Designing a minibinder for a Thalassospira solute-binding protein

The target is a solute-binding protein family 3/N-terminal domain-containing protein from Thalassospira.

Target sequence: MLAVLLPGLAHAQQANDCPKQLGSVSNDRLATAVTKVMIDIYEKLGCPIRVETMPGRRGFIAFNEGQVDGEMFRFPVAAQYYSRAFVQSEVPLLEISNSLWAAPGSKLHSDGPTGYVIGLAWQEQYLANTPDETKSGHRDVDDVISHYNMGTFDRFLAEDETIRLAIANGAFAKGQEPVQLEAVKVGALYHFLGAEFAPFMNRLSQYLTDHPPFERSGAM

Starting binder sequence: MTLEQAILEVDLPPLIKRLIKKAKEEEDREELKRLYREFKKAPAKEYERINEKVVEVKEKVESR

Backbone model:
């Protein structure tokens, strides 16, 4: 059925399907870097956005309640927290590697707690079947690093490039720099929007296919 | 750019600015200002090298 355009009812169809505000995880270097790239992409697609940063679990609530139109990036497993109809990008924004990091000389078996960031689904999933006293939840990766440095725990979950750069920048005491103890997840992060933005998501997905925002592992 | 370079693009400005404020020696401040100007002009492929130099100055600033 063709829509009849009348003066008081005319919205710019298709051209007004832009998301306007997105959520991103606060105090997270990866999220900040991705957000900068995505703002530029949204500008190129004619849909300038605002981005609100918030802790990871708060992002789910804000999306579900309609406070934001989408989330900058999540693993697909995180979509189990959405109670709102949504669309996921057809291609990922990036692939990352994630590990259990630990003090030098650590063994796979430990009696101490594991540090993690509350609201990061892959970390919560890794720890899901462990007792609460064996895990130490924190608001962001800087808090995890701080508590590792204090000796609260000798191991933590984190995204690998963030930790490699923290080591390179001297965030850990010499001789106590963490090492990768176990690779946990290599996976892809996707863009998520409310289902009403499906036409825009199709354009965004095509753009990302043609212009990947980051180099892929193994791309030569 | 790589993910590492994108993260460095986020981290280097506040790190350099904090070190400039912390430095007690003029030669350290001037080197940090030079590195910041270099960073602003550099392609992303140079960010790891610039970061290594910033960390060298950080060690001097924190030891003096």

All structures and binding outcomes here are computed predictions, and none has been measured.

What happens if the binder's Leu3, which rests against target Leu30 and Leu94, is swapped to Phe?

Result: The swap is predicted to be tolerated, and the template, meaning the best design so far, stays unchanged. Phe3 keeps both contacts and adds target Glu161 and Phe214, while binder Glu4 loses target Leu165. More contact need not mean higher predicted affinity.

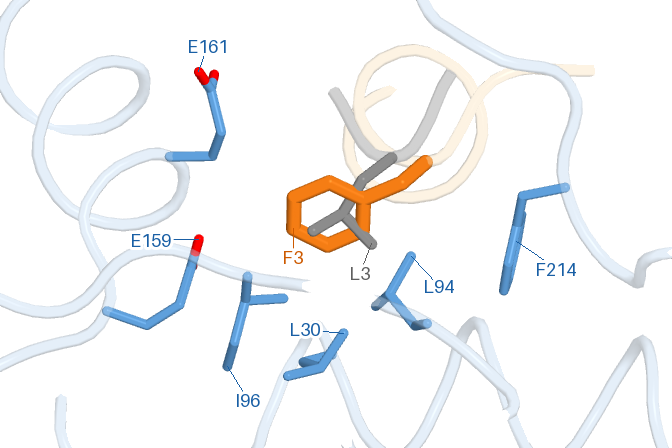
Leu3 to Phe, with the old side chain gray, the new one orange, and target residues including Leu30, Leu94, Glu161 and Phe214 blue. Only one of the repeated predictions is pictured each time, with dashes for its possible hydrogen bonds; the text goes by what most predictions agree on, which may be fewer bonds.

Binder Glu59, in the third helix, forms a salt bridge with target Lys174. How does Glu59 to Trp fare?

Result: Predicted affinity holds about level, so Glu59 stays. The ring lies against target Gly170 and Lys174, and binder Leu3 gains target Phe214. The new packing may offset the lost charge pair.

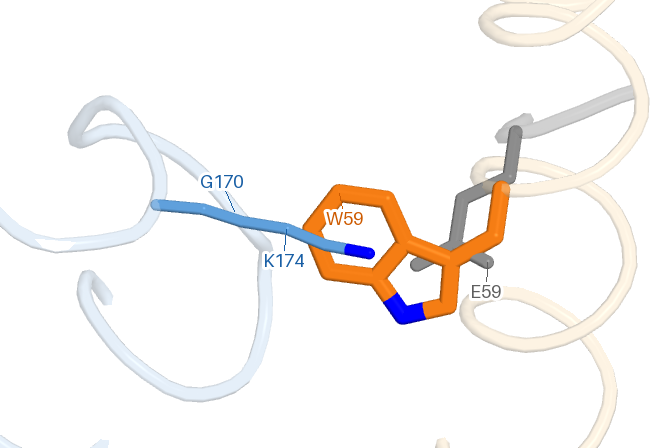
Glu59 to Trp, beside target Gly170 and Lys174.

Binder Val10 touches target Thr32 and Ala33, Asn51 hydrogen-bonds to target Asn169, and Glu59 pairs with target Lys174. What if a candidate combines Val10 to Leu, Asn51 to Tyr and Glu59 to Tyr?

Result: The combination is predicted to weaken binding and is dropped. The binder cannot be placed reliably on the target, so no contacts explain the loss, and no single swap can be blamed.

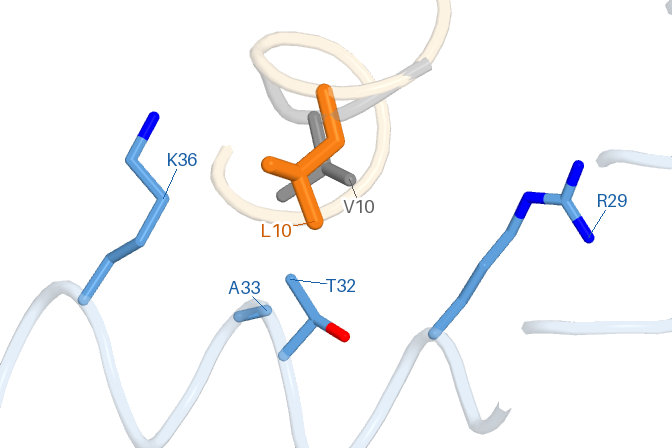
Val10 to Leu, with target Arg29, Thr32, Ala33 and Lys36.

Binder Thr2, just before the first helix, only grazes target Phe214 and Glu215. What does Thr2 to Gly do?

Result: Predicted affinity falls, and Thr2 is kept. The bound arrangement is uncertain. Threonine often caps the start of a helix, so flexible glycine may loosen this end of the binder.

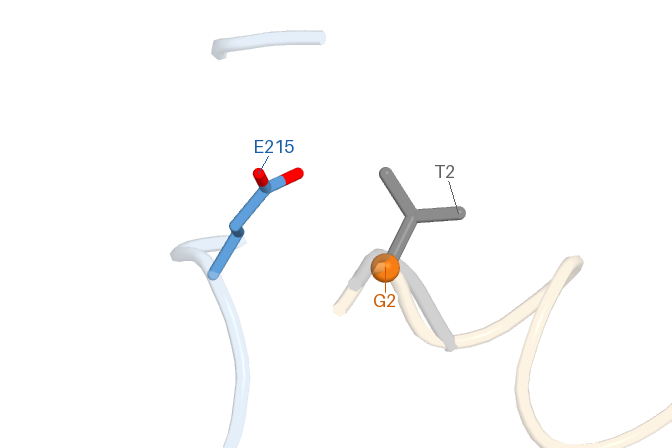
Thr2 to Gly, near target Glu215.

In the binder's first helix, Leu8 leans on target Leu165. What follows from Leu8 to Asp?

Result: The swap is predicted to be severely damaging and is discarded. No dependable complex emerges, but a charged group is probably a poor partner for a hydrophobic leucine, and aspartate also tends to destabilize the middle of a helix.

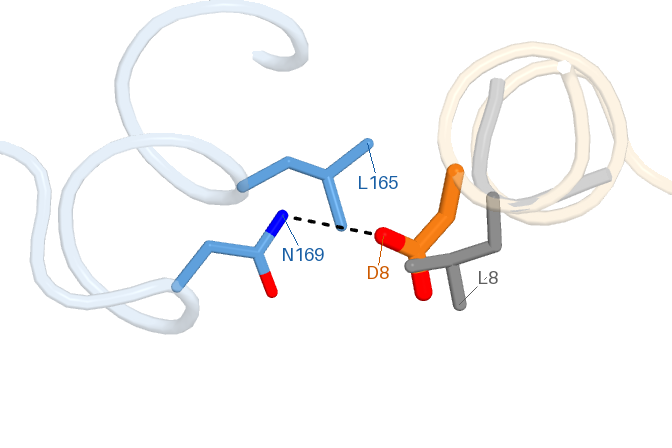
Leu8 to Asp, with target Leu165 and Asn169.

Binder Thr2 skims target Phe214 and Glu215, Val10 meets target Thr32 and Ala33, and Val55 touches target Asn169. How do Thr2 to Asn, Val10 to His and Val55 to Trp fare together?

Result: Predicted affinity falls sharply, and the template stands. With three swaps at once and no trustworthy placement of the binder, the cause remains open.

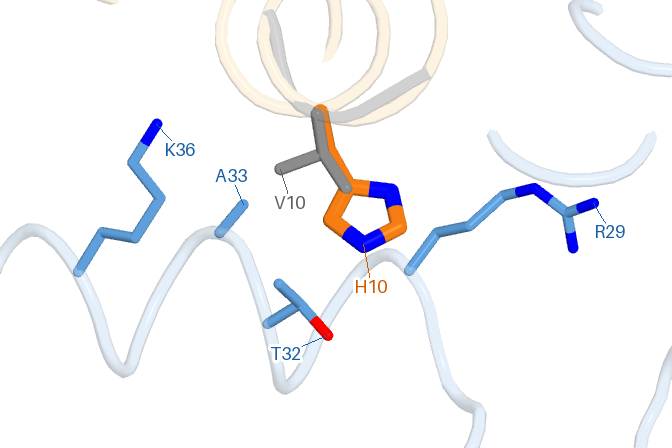
Val10 to His, laid onto the template's pose, with target Arg29, Thr32, Ala33 and Lys36.

Binder Asp11, in the first helix, lies against target Arg29 and forms a salt bridge with it. What is the effect of Asp11 to Met?

Result: The swap is predicted to strengthen binding, and this candidate becomes the template. Met11 still touches target Arg29 and reaches target Leu165 and Asn169. Binder Leu3 also gains target Phe214, and Ile7 gains target Leu30. A flexible, nonpolar side chain spanning these target helices seems worth more than the salt bridge.

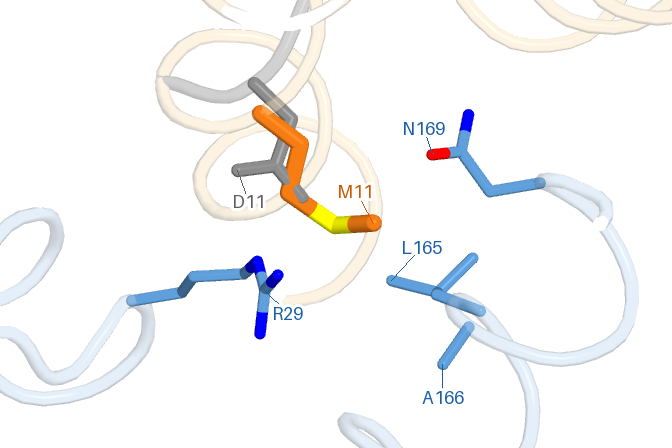
Asp11 to Met, among target Arg29, Leu165, Ala166 and Asn169.

What about Asn51 to Trp, where the binder's third helix hydrogen-bonds to target Asn169?

Result: This is predicted to be damaging, so Asn51 remains. Trp51 contacts target Leu165 and Ala168 but gives up the hydrogen bond. Binder Met11 and Val55 both lose target Asn169, and binder Lys58 loses its hydrogen bond to the backbone of target Gly170. The bulky ring probably pushes its neighbors away from their partners.

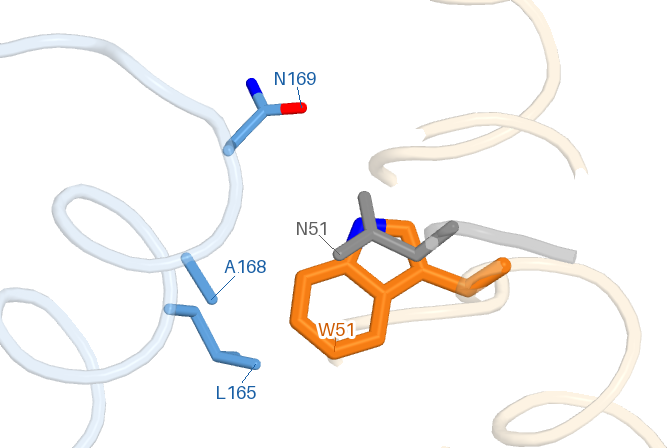
Asn51 to Trp, with target Leu165, Ala168 and Asn169.

Phe39, in the binder's second helix, has no lasting contact with the target. Does Phe39 to Tyr matter?

Result: Predicted binding is essentially unchanged, and Phe39 stays. Tyr39 also lacks a consistent target partner, which likely leaves its added hydroxyl with little to contribute.

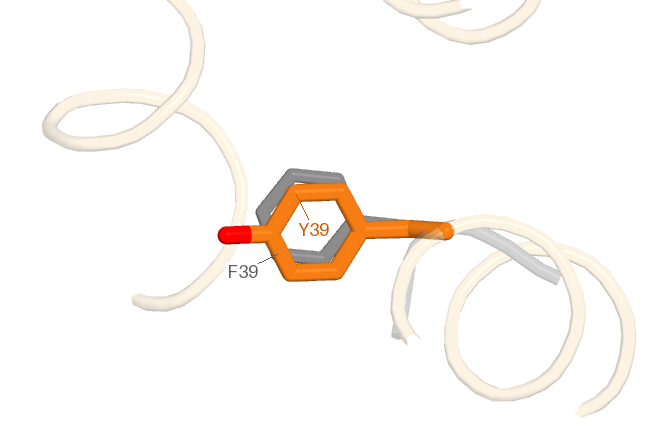
Phe39 to Tyr, with no target residue near enough to draw.

Binder Ala6, in the first helix, sits against target Phe214. How does Ala6 to Ile turn out?

Result: A steep fall in predicted affinity rules it out. The complex is too uncertain to show new contacts, but a branched side chain plausibly overfills a space that suits alanine's methyl group.

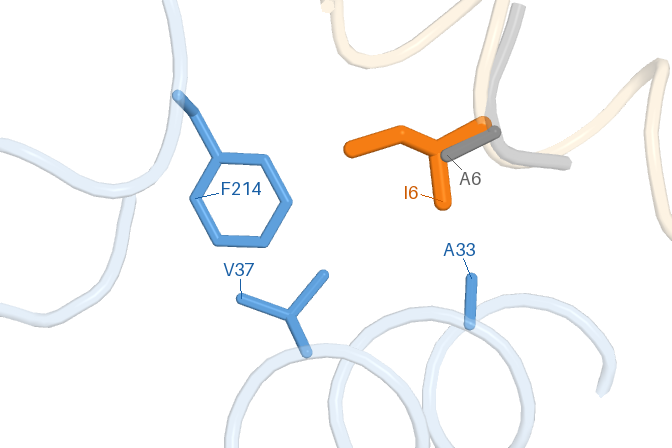
Ala6 to Ile, with target Ala33, Val37 and Phe214.

Binder Glu4, in the first helix, touches target Leu165 and the likewise negative Glu161. What comes of Glu4 to Ala?

Result: The swap is predicted to be advantageous and enters the template. Ala4 still touches target Glu161, and relief of charge repulsion is the likely benefit. Binder Leu3 trades target Phe214 for Glu161, while binder Lys58 loses its hydrogen bond to target Gly170.

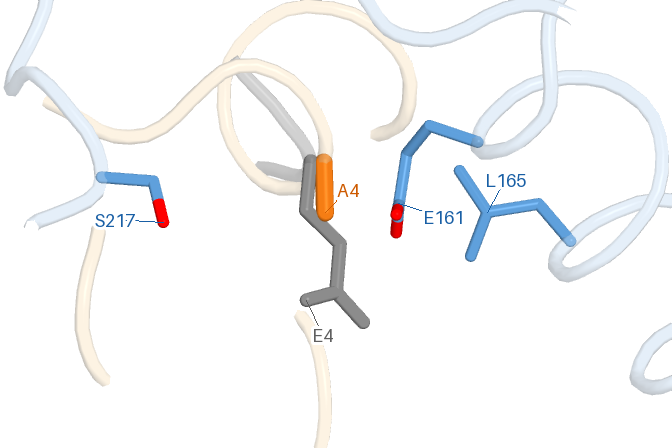
Glu4 to Ala, with target Glu161, Leu165 and Ser217.

Farther along the binder's first helix, Arg18 has no regular target partner. What does Arg18 to Lys change?

Result: It is predicted to be tolerated, with no gain, so Arg18 is retained. Lys18 finds no partner either, although binder Thr2 now touches target Glu215. Keeping the same charge outside the interface probably alters little.

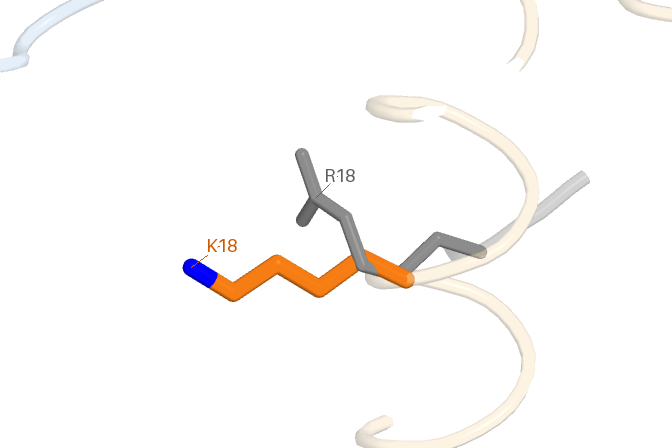
Arg18 to Lys, with no target residue within drawing range.

Binder Val10 rests on target Thr32 and Ala33. What happens with Val10 to Tyr alone?

Result: Tyrosine is predicted to weaken binding, and the template keeps valine. Tyr10 holds target Thr32 but exchanges Ala33 for Lys36, suggesting that the ring is too large to settle where valine does.

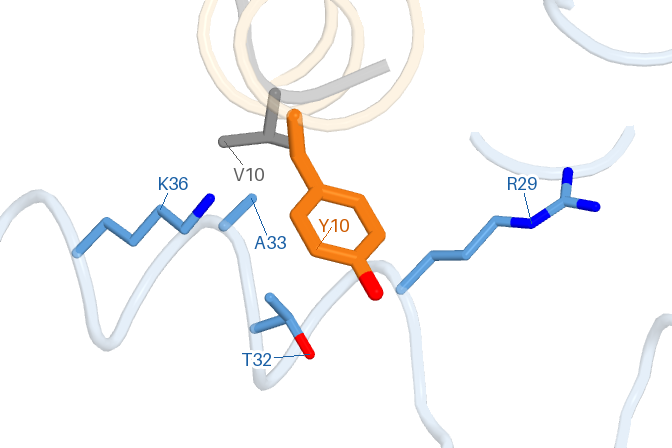
Val10 to Tyr, with target Arg29, Thr32, Ala33 and Lys36.

Binder Pro13 and Lys22 in the first helix, and Glu27 in the second, make no persistent target contacts. How does a candidate with Pro13 to Lys, Lys22 to Glu and Glu27 to Gly compare?

Result: Predicted affinity rises, and all three swaps join the template. None of the new residues steadily engages the target. Elsewhere, binder Met1 gains a backbone hydrogen bond to target Glu215, Met11 settles against target Leu165, Leu3 shifts from target Glu161 to Phe214, and Ile7 loses target Arg29. The effect seems indirect, perhaps through helix shape, and cannot be credited to any one swap.

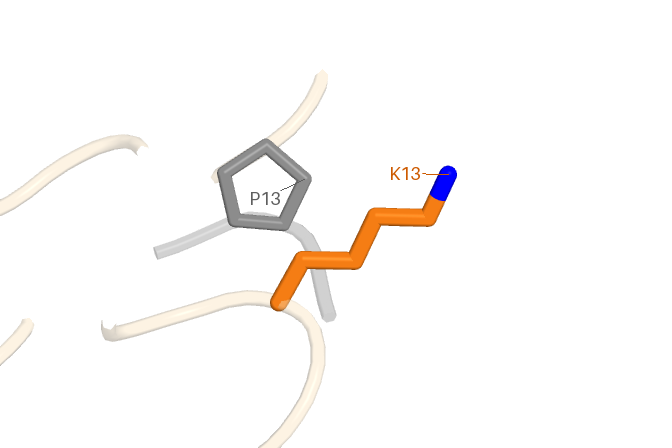
Pro13 to Lys, with no target residue close enough to show.

Binder Leu3 touches target Leu30, Leu94 and Phe214, Glu9 forms a salt bridge with target Lys36, and Asn51 hydrogen-bonds to target Asn169 and the backbone of Ala168. What do Leu3 to Lys, Glu9 to Asp and Asn51 to Met do together?

Result: They are predicted to weaken binding greatly, and none is kept. Lys3 contacts target Leu94, Ile96 and Glu161 and hydrogen-bonds to the backbone of target Glu95, but leaves Leu30 and Phe214. Asp9 preserves the salt bridge, while Met51 touches target Asn169 without either hydrogen bond. Binder Met1 also loses a hydrogen bond to target Glu215, Val10 loses target Arg29, and Met11 loses target Leu165. Lost hydrophobic packing and lost hydrogen bonds may both contribute.

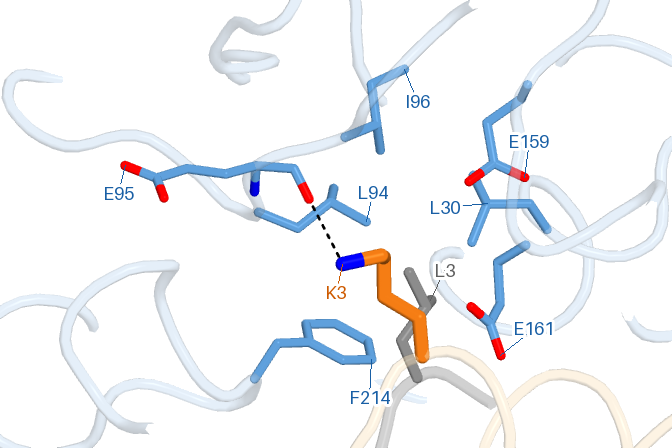
Leu3 to Lys, with target residues including Leu30, Leu94, Glu95, Ile96, Glu161 and Phe214.

Pro14, in the binder's first helix, has no sustained contact with the target. What does Pro14 to Gln bring?

Result: It is predicted to be advantageous and is carried forward. Gln14 hydrogen-bonds to target Arg29, and binder Met11 adds target Thr162. The amide probably gives the arginine a useful polar partner, and removing proline may also steady the helix.

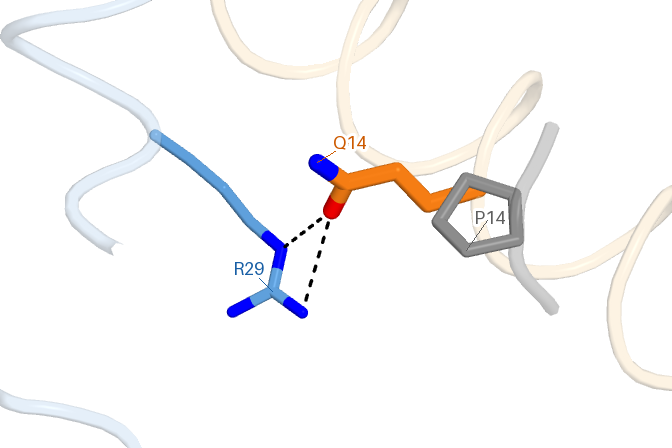
Pro14 to Gln, beside target Arg29.

This candidate is the best overall, with predicted binding far stronger than at the start and a confidently modelled interface. It carries Glu4 to Ala, Asp11 to Met, Pro13 to Lys, Pro14 to Gln, Lys22 to Glu and Glu27 to Gly.

Final binder sequence: MTLAQAILEVMLKQLIKRLIKEAKEEGDREELKRLYREFKKAPAKEYERINEKVVEVKEKVESR

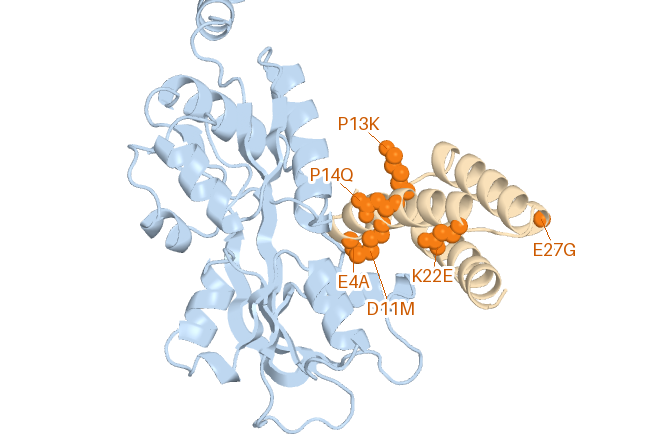
The whole final complex, with the target pale blue, the binder pale orange, and side chains that differ from the start as orange spheres.

For this target, the predictions favor a first helix with a closely fitted hydrophobic face. Binder position 3 suits leucine or phenylalanine against target Leu30, Leu94 and Phe214, and binder Ile7 spans target Leu30 and Leu165. Position 6 does best small, position 8 nonpolar, and position 10 as compact valine. Position 11 favors flexible methionine between target Arg29 and Leu165, while position 4 favors small, neutral alanine beside target Glu161.

Polar contacts surround that face in the model. Binder Met1 hydrogen-bonds to target Glu215, Glu9 pairs with target Lys36, and Gln14 meets target Arg29. From the third helix, Asn51 hydrogen-bonds to target Ala168 and Asn169, Val55 touches target Asn169, Lys58 bonds to target Gly170, and Glu59 pairs with target Lys174, though tryptophan serves about as well there.

The predictions argue against acidic side chains at binder positions 4, 8 and 11, extra bulk at 6, 10 and 51, and glycine at 2.